# A Minibinder Against a Tetratricopeptide Repeat Protein

The target is a tetratricopeptide repeat protein from *Streptomyces scopuliridis*, possibly only one domain of it.

Target sequence: MPCVRARRNCDKALTSLHNLAGVLDIERNTLGENHPSTLTTCHNLAAVLHHQEHHDLAAVEMAAVLSARRRVLGPEHPDTLSTQRWLDTINAARGEP

Starting binder, 63 residues: SKREIIERIEYLIETGRYAAAANVALDTLQKGVEDEEFKNILVELLIEATILYAPQELRKALQ

The predicted pose of the binder on its target:
Amino acid sequence: MPCVRARRNCDKALTSLHNLAGVLDIERNTLGENHPSTLTTCHNLAAVLHHQEHHDLAAVEMAAVLSARRRVLGPEHPDTLSTQRWLDTINAARGEP
Amino acid sequence: SKREIIERIEYLIETGRYAAAANVALDTLQKGVEDEEFKNILVELLIEATILYAPQELRKALQ
């Protein structure tokens, strides 16, 4: 298959993000959207999106993970708290003057 | 140091502790990283650990 990547500055990050999205698809189909492993992949993907300057998308994805983790793991679970901290960090970046 | 953080993450990946590796990278990134090269390395390691974590957890769920 020919390589479809065009931008050199983002080549490695785009390839890695594509692979992560593929893993997420497998987890969703095999374990379900609300499985703790699927939620971990979503959380990490949102953090990557944030650091790649996709702050609005990162916030949307992180908020969805937070909502699901609250239901699945509970509001005081360490992973739920971690997601909350990340959402706060992402939202601060979106609101920066 | 930056080198020590990277070595810790790499060791965790090498020894199959992918969730722990991802968490070290996540915690470091969450606190803020101004060095773009260091940040890019952390992001790469986070992605790698996450990809490896998912297959491991999938195998556990199928047992």

Every structure and binding effect described here is computed, not measured, and any of them could be wrong.

## Helix 2 and helix 3 of the binder: positions 26, 29, 30, 47 and 54

What happens if two helix 3 residues of the binder become aromatic, through I47F/A54Y? In the starting design, the first baseline, I47 rests against the target's S16 and V48, while the small A54 sits against the target's E27. The double mutant underperforms in silico by a wide margin, so the baseline stays. The model finds no pose it trusts, which leaves no new contacts to read. The added bulk may be hard to fit, though the pair cannot say at which position.

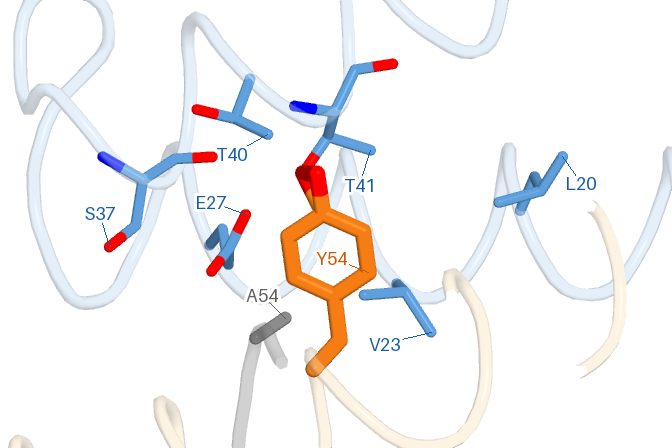
Close-up of A54Y, with the old side chain in gray, the new one in orange and the target's L20, V23, E27, S37, T40 and T41 in blue. Only one of the repeated predictions is pictured each time, with dashes for its possible hydrogen bonds; the description keeps to bonds found in a majority of the models.

Can helix 2 manage with polar side chains, as in L26S/L29Q? L26 lies against the target's H43 and W86, and L29 against H51 and W86. Computed binding goes down sharply, and the mutations are dropped. Again no reliable pose emerges. A likely reason is the loss of greasy surface next to the target's aromatic rings.

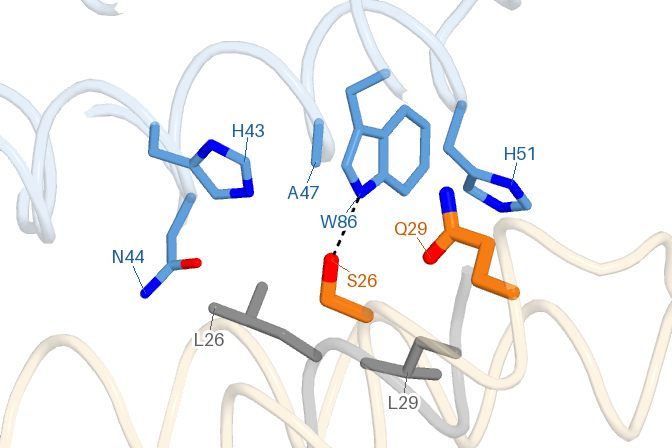
Close-up of L26S and L29Q, with the target's H43, N44, A47, H51 and W86.

How does Q30M/A54Y compare? Q30 touches the target's W86 and hydrogen-bonds to T89; A54 again starts against E27. This round also falls far below the baseline, which is kept. Here there is a pose to inspect. M30 covers R85 and W86 but gives up the bond to T89, and Y54 reaches V23, I26 and E27. The binder shifts as a whole: E44 gains a hydrogen bond to the backbone of the target's A13, while K39 and V43 lose H51 and L58 loses T30. Tyrosine's size at 54 may force that shift, but M30 changed at the same time.

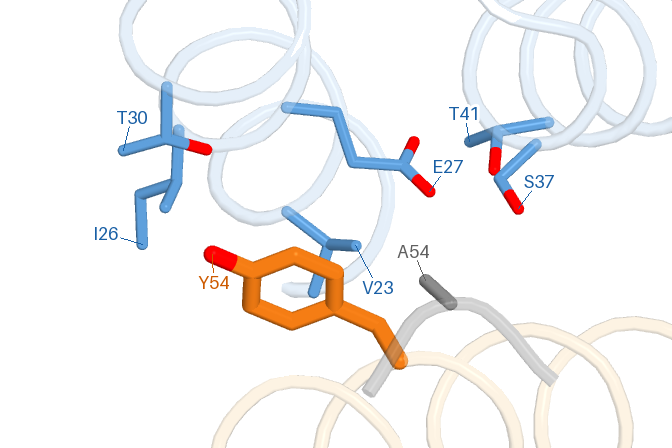
Close-up of A54Y, with the target's V23, I26, E27, T30, S37 and T41.

## The W86 patch and the E27 corner: positions 30 and 53

What does Q30F/Y53R do? Q30 has the contacts just described, and Y53 of helix 3 lies against the target's T40. The double mutant outperforms the baseline in silico and replaces it, so both mutations are carried forward. F30 now covers R85 and W86. R53 forms a salt bridge with the target's E27, hydrogen-bonds to S37, T41 and the backbone of S37, and still touches T40; V43 loses H51. Arginine's positive charge opposite a glutamate is a plausible source of the gain, but this round does not separate it from F30.

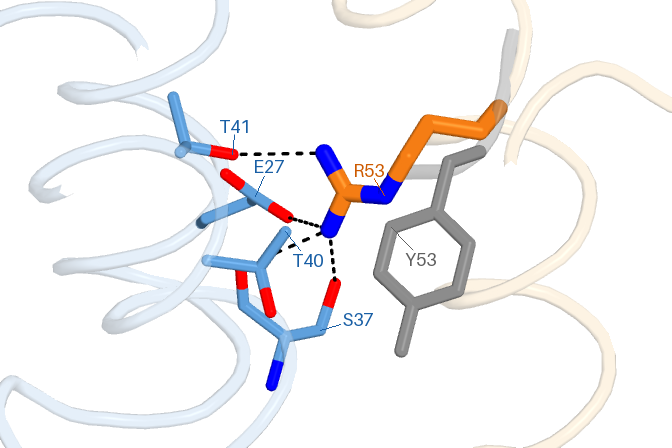
Close-up of Y53R, with the target's E27, S37, T40 and T41.

## The middle of helix 3: positions 45 to 54

Is there room for I47Y/A54V? In the new baseline, I47 touches the target's S16, L20 and V48, and A54 makes only slight contact with V23 and E27. Computed binding goes down, a plain loss though not a collapse, and the baseline holds. Y47 keeps its old neighbors and adds L17, V54 meets V23 and E27 more fully, and L62 picks up G22. L46, however, loses V48. More contact does not mean a better prediction here; the larger side chains may disturb their surroundings.

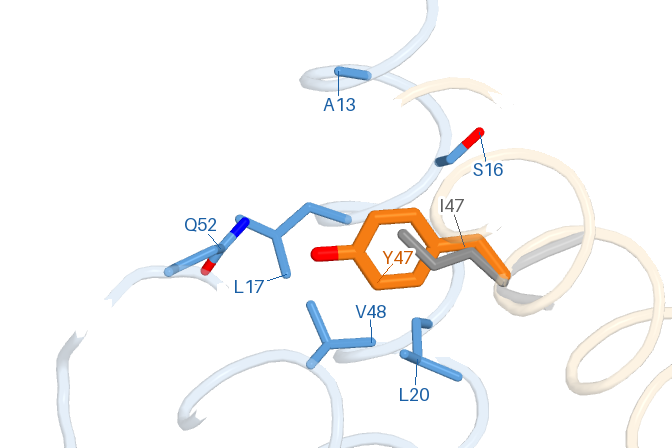
Close-up of I47Y, with the target's A13, S16, L17, L20, V48 and Q52.

What if the neighboring leucines change, as L45W/L46R? L45 has no lasting contact with the target, whereas L46 sits against N44 and V48. The variant underperforms in silico by a wide margin and is set aside. The model cannot place it with confidence. Putting a charge where L46 meets the target's V48 is a reasonable suspect, but W45 may share the blame.

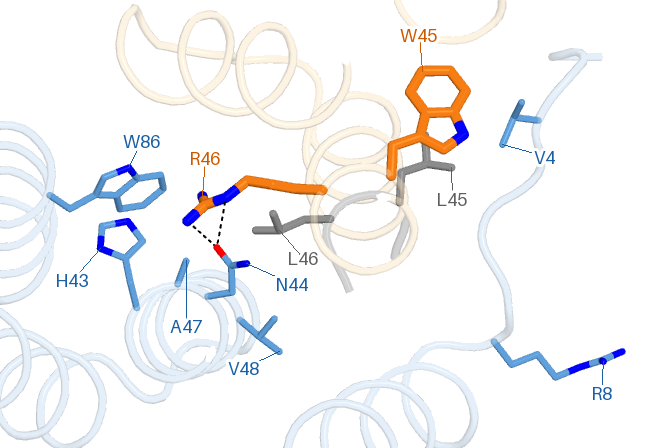
Close-up of L45W and L46R, with the target's V4, R8, H43, N44, A47, V48 and W86.

Can position 50 take a long, charged side chain, in E10A/T50R? E10, on helix 1, makes no stable contact with the target. T50 touches L20 and T41 and hydrogen-bonds to N44. Computed binding drops a long way, and the baseline is unchanged. No dependable pose is found. Arginine's size and charge probably suit this spot poorly, since E10 was not touching the target, though its part is not ruled out.

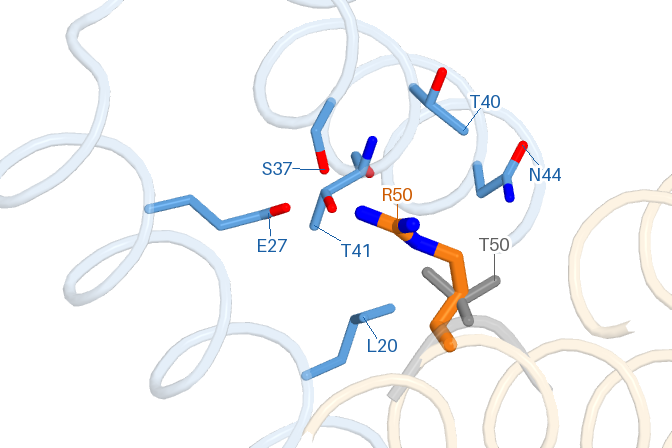
Close-up of T50R, laid onto the earlier design's pose, with the target's L20, E27, S37, T40, T41 and N44.

## From the W86 patch to L20: positions 30, 50, 51 and 57

Does histidine serve in place of phenylalanine, in E14V/F30H? E14 of helix 1 is away from the target, and F30 covers R85 and W86. The result is about level with the baseline, which remains. H30 still covers both residues and adds hydrogen bonds to T89 and to the backbone of R85, while L46 loses V48. The new polar contacts may be offset by what is lost elsewhere; V14 still touches nothing steadily.

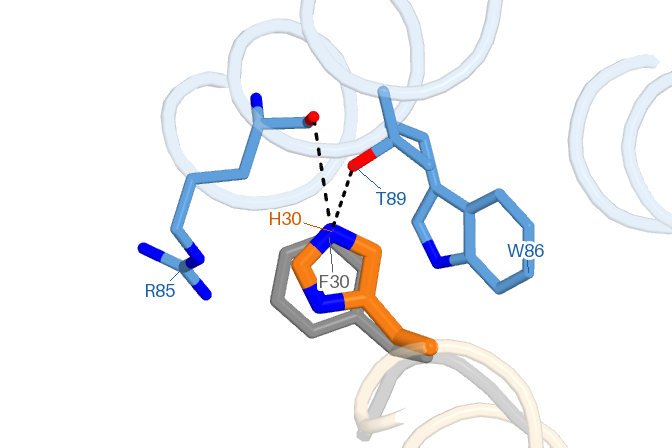
Close-up of F30H, with the target's R85, W86 and T89.

What about T50S/E57R? T50 has its contacts with L20 and T41 and its bond to N44, and E57 lies against the target's S37. Computed binding hardly moves, so neither mutation is kept. S50 retains L20 and the bond to N44 but no longer touches T41, and R57 has no settled partner. Serine keeps the hydroxyl that threonine offered, which may be why little changes.

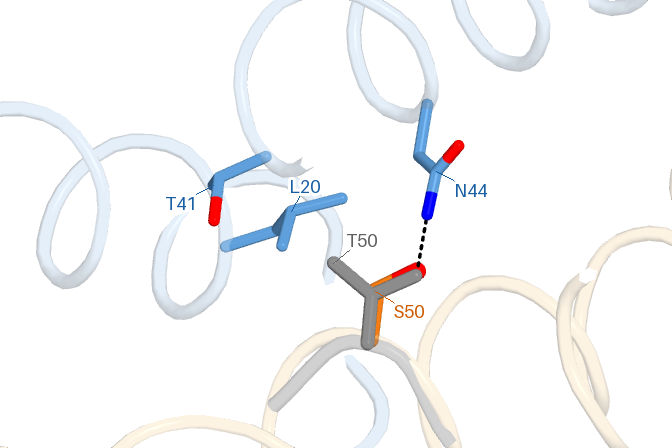
Close-up of T50S, with the target's L20, T41 and N44.

Would different replacements work on helix 2, such as L26Y/L29T? L26 still meets H43 and W86, and L29 now meets only H51. The variant falls far short of the baseline and is discarded. The model offers no believable pose. Neither tyrosine's ring nor threonine's small side chain seems to stand in for this pair of leucines, although the two were never tested apart.

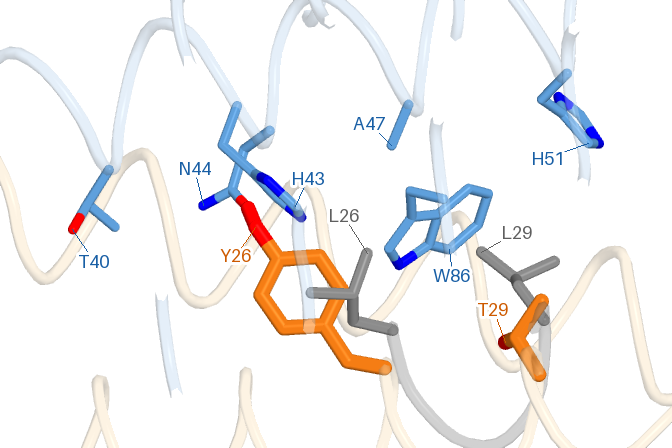
Close-up of L26Y and L29T, with the target's T40, H43, N44, A47, H51 and W86.

Can a lysine sit among the target's N19, L20 and V23, in F30Q/I51K? I51 touches all three, and F30 covers R85 and W86. The outcome is roughly even, and the baseline stays. Q30 returns to W86 and T89, K51 keeps N19 and L20 but loses V23, and V43, E44 and L62 gain H51, K12 and T30. Lysine's long carbon chain may preserve enough contact. With Q30 back and no clear loss, F30 also looks less essential to the earlier gain.

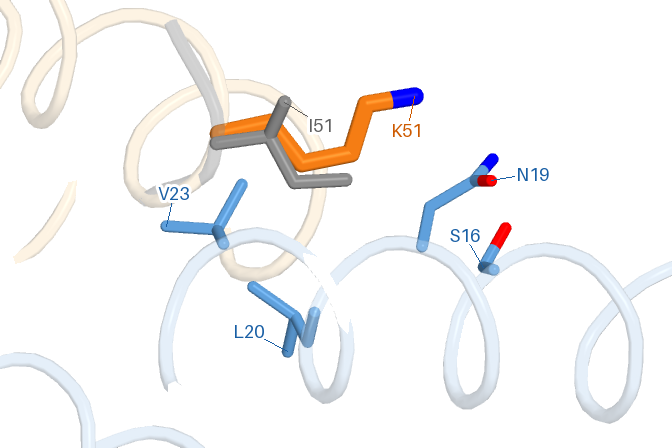
Close-up of I51K, with the target's S16, N19, L20 and V23.

## Helix 3 from L45 to P55

Does a gentler partner change the picture for arginine at 46, in L45M/L46R? L45 still has no steady contact, and L46 still lies against N44 and V48. Computed binding again falls steeply, and the baseline is retained. No confident placement results. L46R is common to both failed pairs while position 45 varied, so the charged residue at 46 is the stronger suspect, without being isolated.

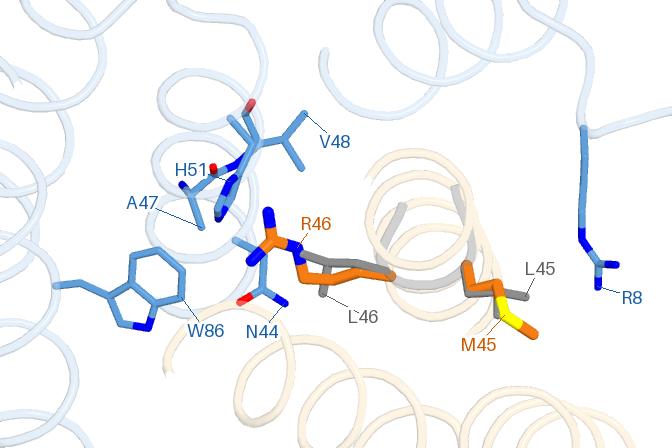
Close-up of L45M and L46R, laid onto the earlier design's pose, with the target's R8, N44, A47, V48, H51 and W86.

What follows from I51E/R53F? I51 touches N19, L20 and V23, and R53 holds the salt bridge to E27 along with its contacts at S37, T40 and T41. The double mutant underperforms in silico by a large margin and goes no further. The model gives no pose to rely on. Phenylalanine cannot make R53's salt bridge, a likely cost, but E51 may contribute as well.

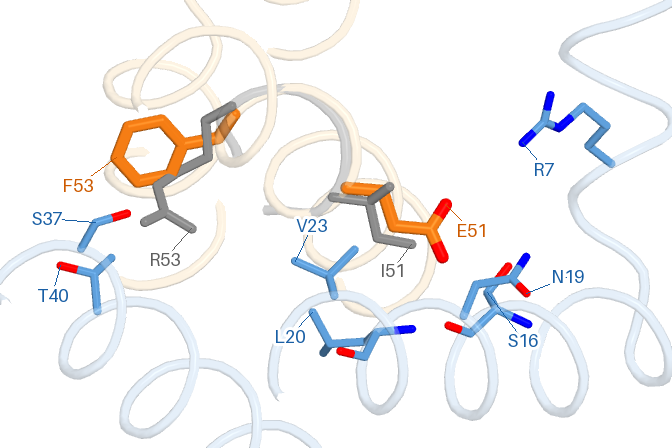
Close-up of I51E and R53F, laid onto the earlier design's pose, with the target's R7, S16, N19, L20, V23, S37 and T40.

How does T50S fare beside a different partner, in T50S/P55I? T50 starts with L20, T41 and the bond to N44; P55 has no firm contact. This pair outperforms the baseline in silico and becomes the new one, with both mutations carried forward. S50 keeps only the bond to N44, and I55 just grazes V23. A54 gains E27 and L62 gains T30, while I51 loses V23. These modest changes do not clearly explain the result, and no single mutation can claim it.

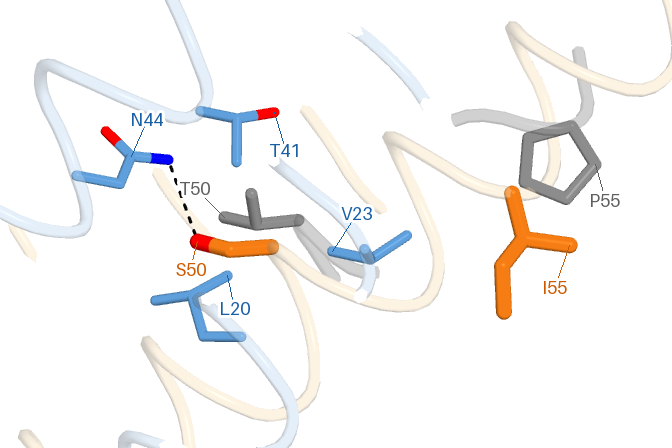
Close-up of T50S and P55I, with the target's L20, V23, T41 and N44.

## Contact residues and their neighbors: positions 13 to 51

Do small hydrophobic swaps matter, as in I13L/I51V? I13 on helix 1 is not in steady contact, and I51 now touches N19 and L20. Computed binding is nearly unchanged, and the baseline stands. V51 keeps both partners, L13 remains without one, and I47 gains L17. Valine is similar enough to isoleucine to make this unsurprising.

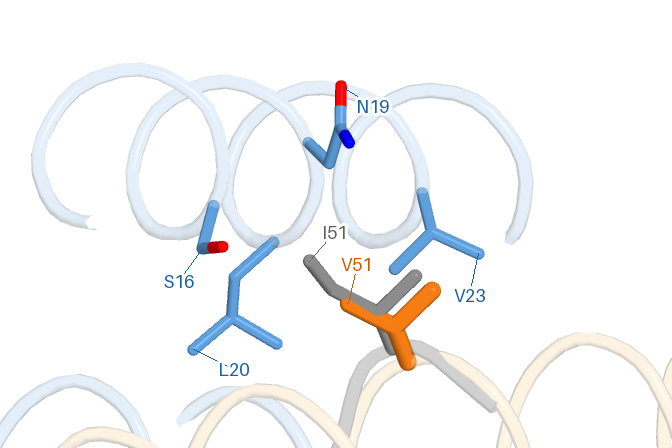
Close-up of I51V, with the target's S16, N19, L20 and V23.

What of F30Y/E44A? F30 covers R85 and W86, and E44 lies by the target's K12. The variant comes out about equal, so it is not adopted. Y30 holds the same two residues, A44 loses K12, and L29 gains W86. Tyrosine preserves the aromatic ring, which may account for the steady result at 30.

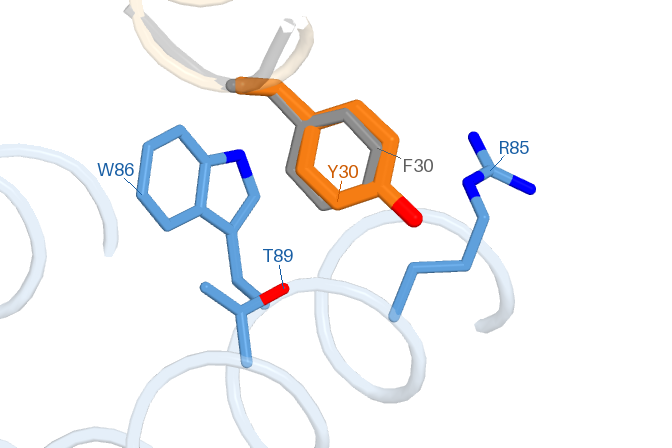
Close-up of F30Y, with the target's R85, W86 and T89.

Is position 50 better greasy, in E48V/S50L? E48 has no lasting contact, and S50 hydrogen-bonds to N44. Computed binding goes down heavily, and the baseline is kept. L50 touches L20 and N44 but cannot make the hydrogen bond, V48 finds no partner, and L46 loses both N44 and V48. Losing the polar group opposite N44 probably hurts, though E48V may also matter.

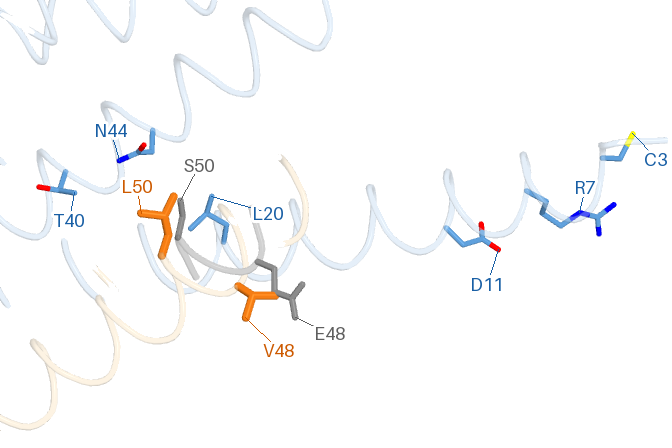
Close-up of E48V and S50L, with the target's C3, R7, D11, L20, T40 and N44.

Do residues away from the interface count, as in E14Q/Y18S? Neither E14 nor Y18 holds a stable contact with the target. The prediction stays about where it was, as does the baseline. Q14 and S18 remain unengaged, and L26 gains H43. With no direct contact to lose, little change is expected.

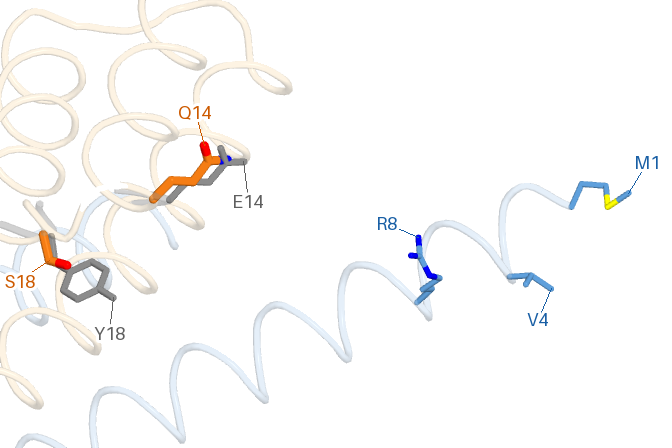
Close-up of E14Q and Y18S, with the target's M1, V4 and R8.

What if threonine returns, in T28E/S50T? T28 on helix 2 has no steady contact, and S50 has its bond to N44. The two designs are practically tied, and the baseline is not replaced. T50 regains L20 and T41 and keeps N44, while E28 stays free of the target. Both hydroxyl residues appear to suit this place.

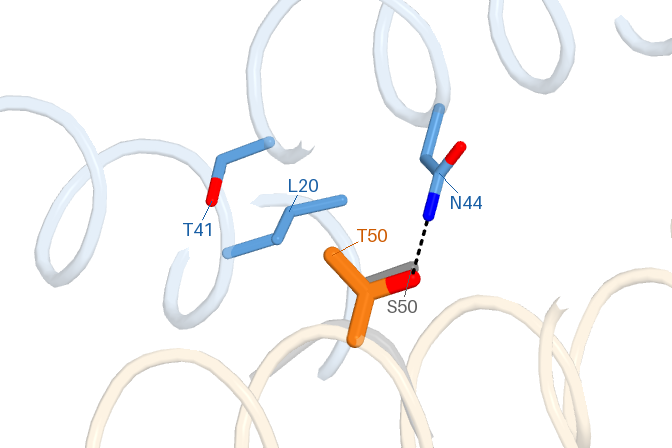
Close-up of S50T, with the target's L20, T41 and N44.

## The whole interface

Which design comes out best? It is the baseline carrying Q30F/Y53R and T50S/P55I, predicted to be far better than the start, with a confidently modelled interface.

Best design: SKREIIERIEYLIETGRYAAAANVALDTLFKGVEDEEFKNILVELLIEASILRAIQELRKALQ

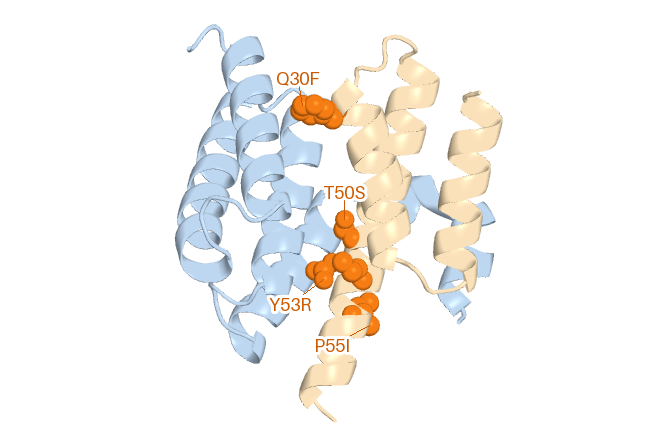
The whole final complex, with the target in pale blue, the binder in pale orange and the side chains that differ from the start as orange spheres.

## What this target wants from a binder

What do the predictions favor? On helix 2, keep leucines at 26 and 29, facing the target's W86 and H51; both attempts to replace them together fail badly. Position 30 should cover W86, but it is forgiving: phenylalanine, tyrosine, histidine and glutamine all appear in designs that hold level or better.

On helix 3, keep a hydrophobic residue at 46, beside N44 and V48, and avoid arginine there. Give position 50 a small hydroxyl side chain for N44, not arginine or leucine. Position 51 accepts isoleucine, valine or lysine beside N19 and L20; glutamate is doubtful. Arginine at 53 is favored by its salt bridge to E27 and its bonds around S37 and T41, though its benefit was never isolated. Keep 54 small and 47 as isoleucine, remembering that larger residues at these two positions were mostly tried together.

Contacts at 44 and 57 seem dispensable, since losing them costs little in the pairs tried. V43 and L58 also touch the target but were never varied, so their importance remains open.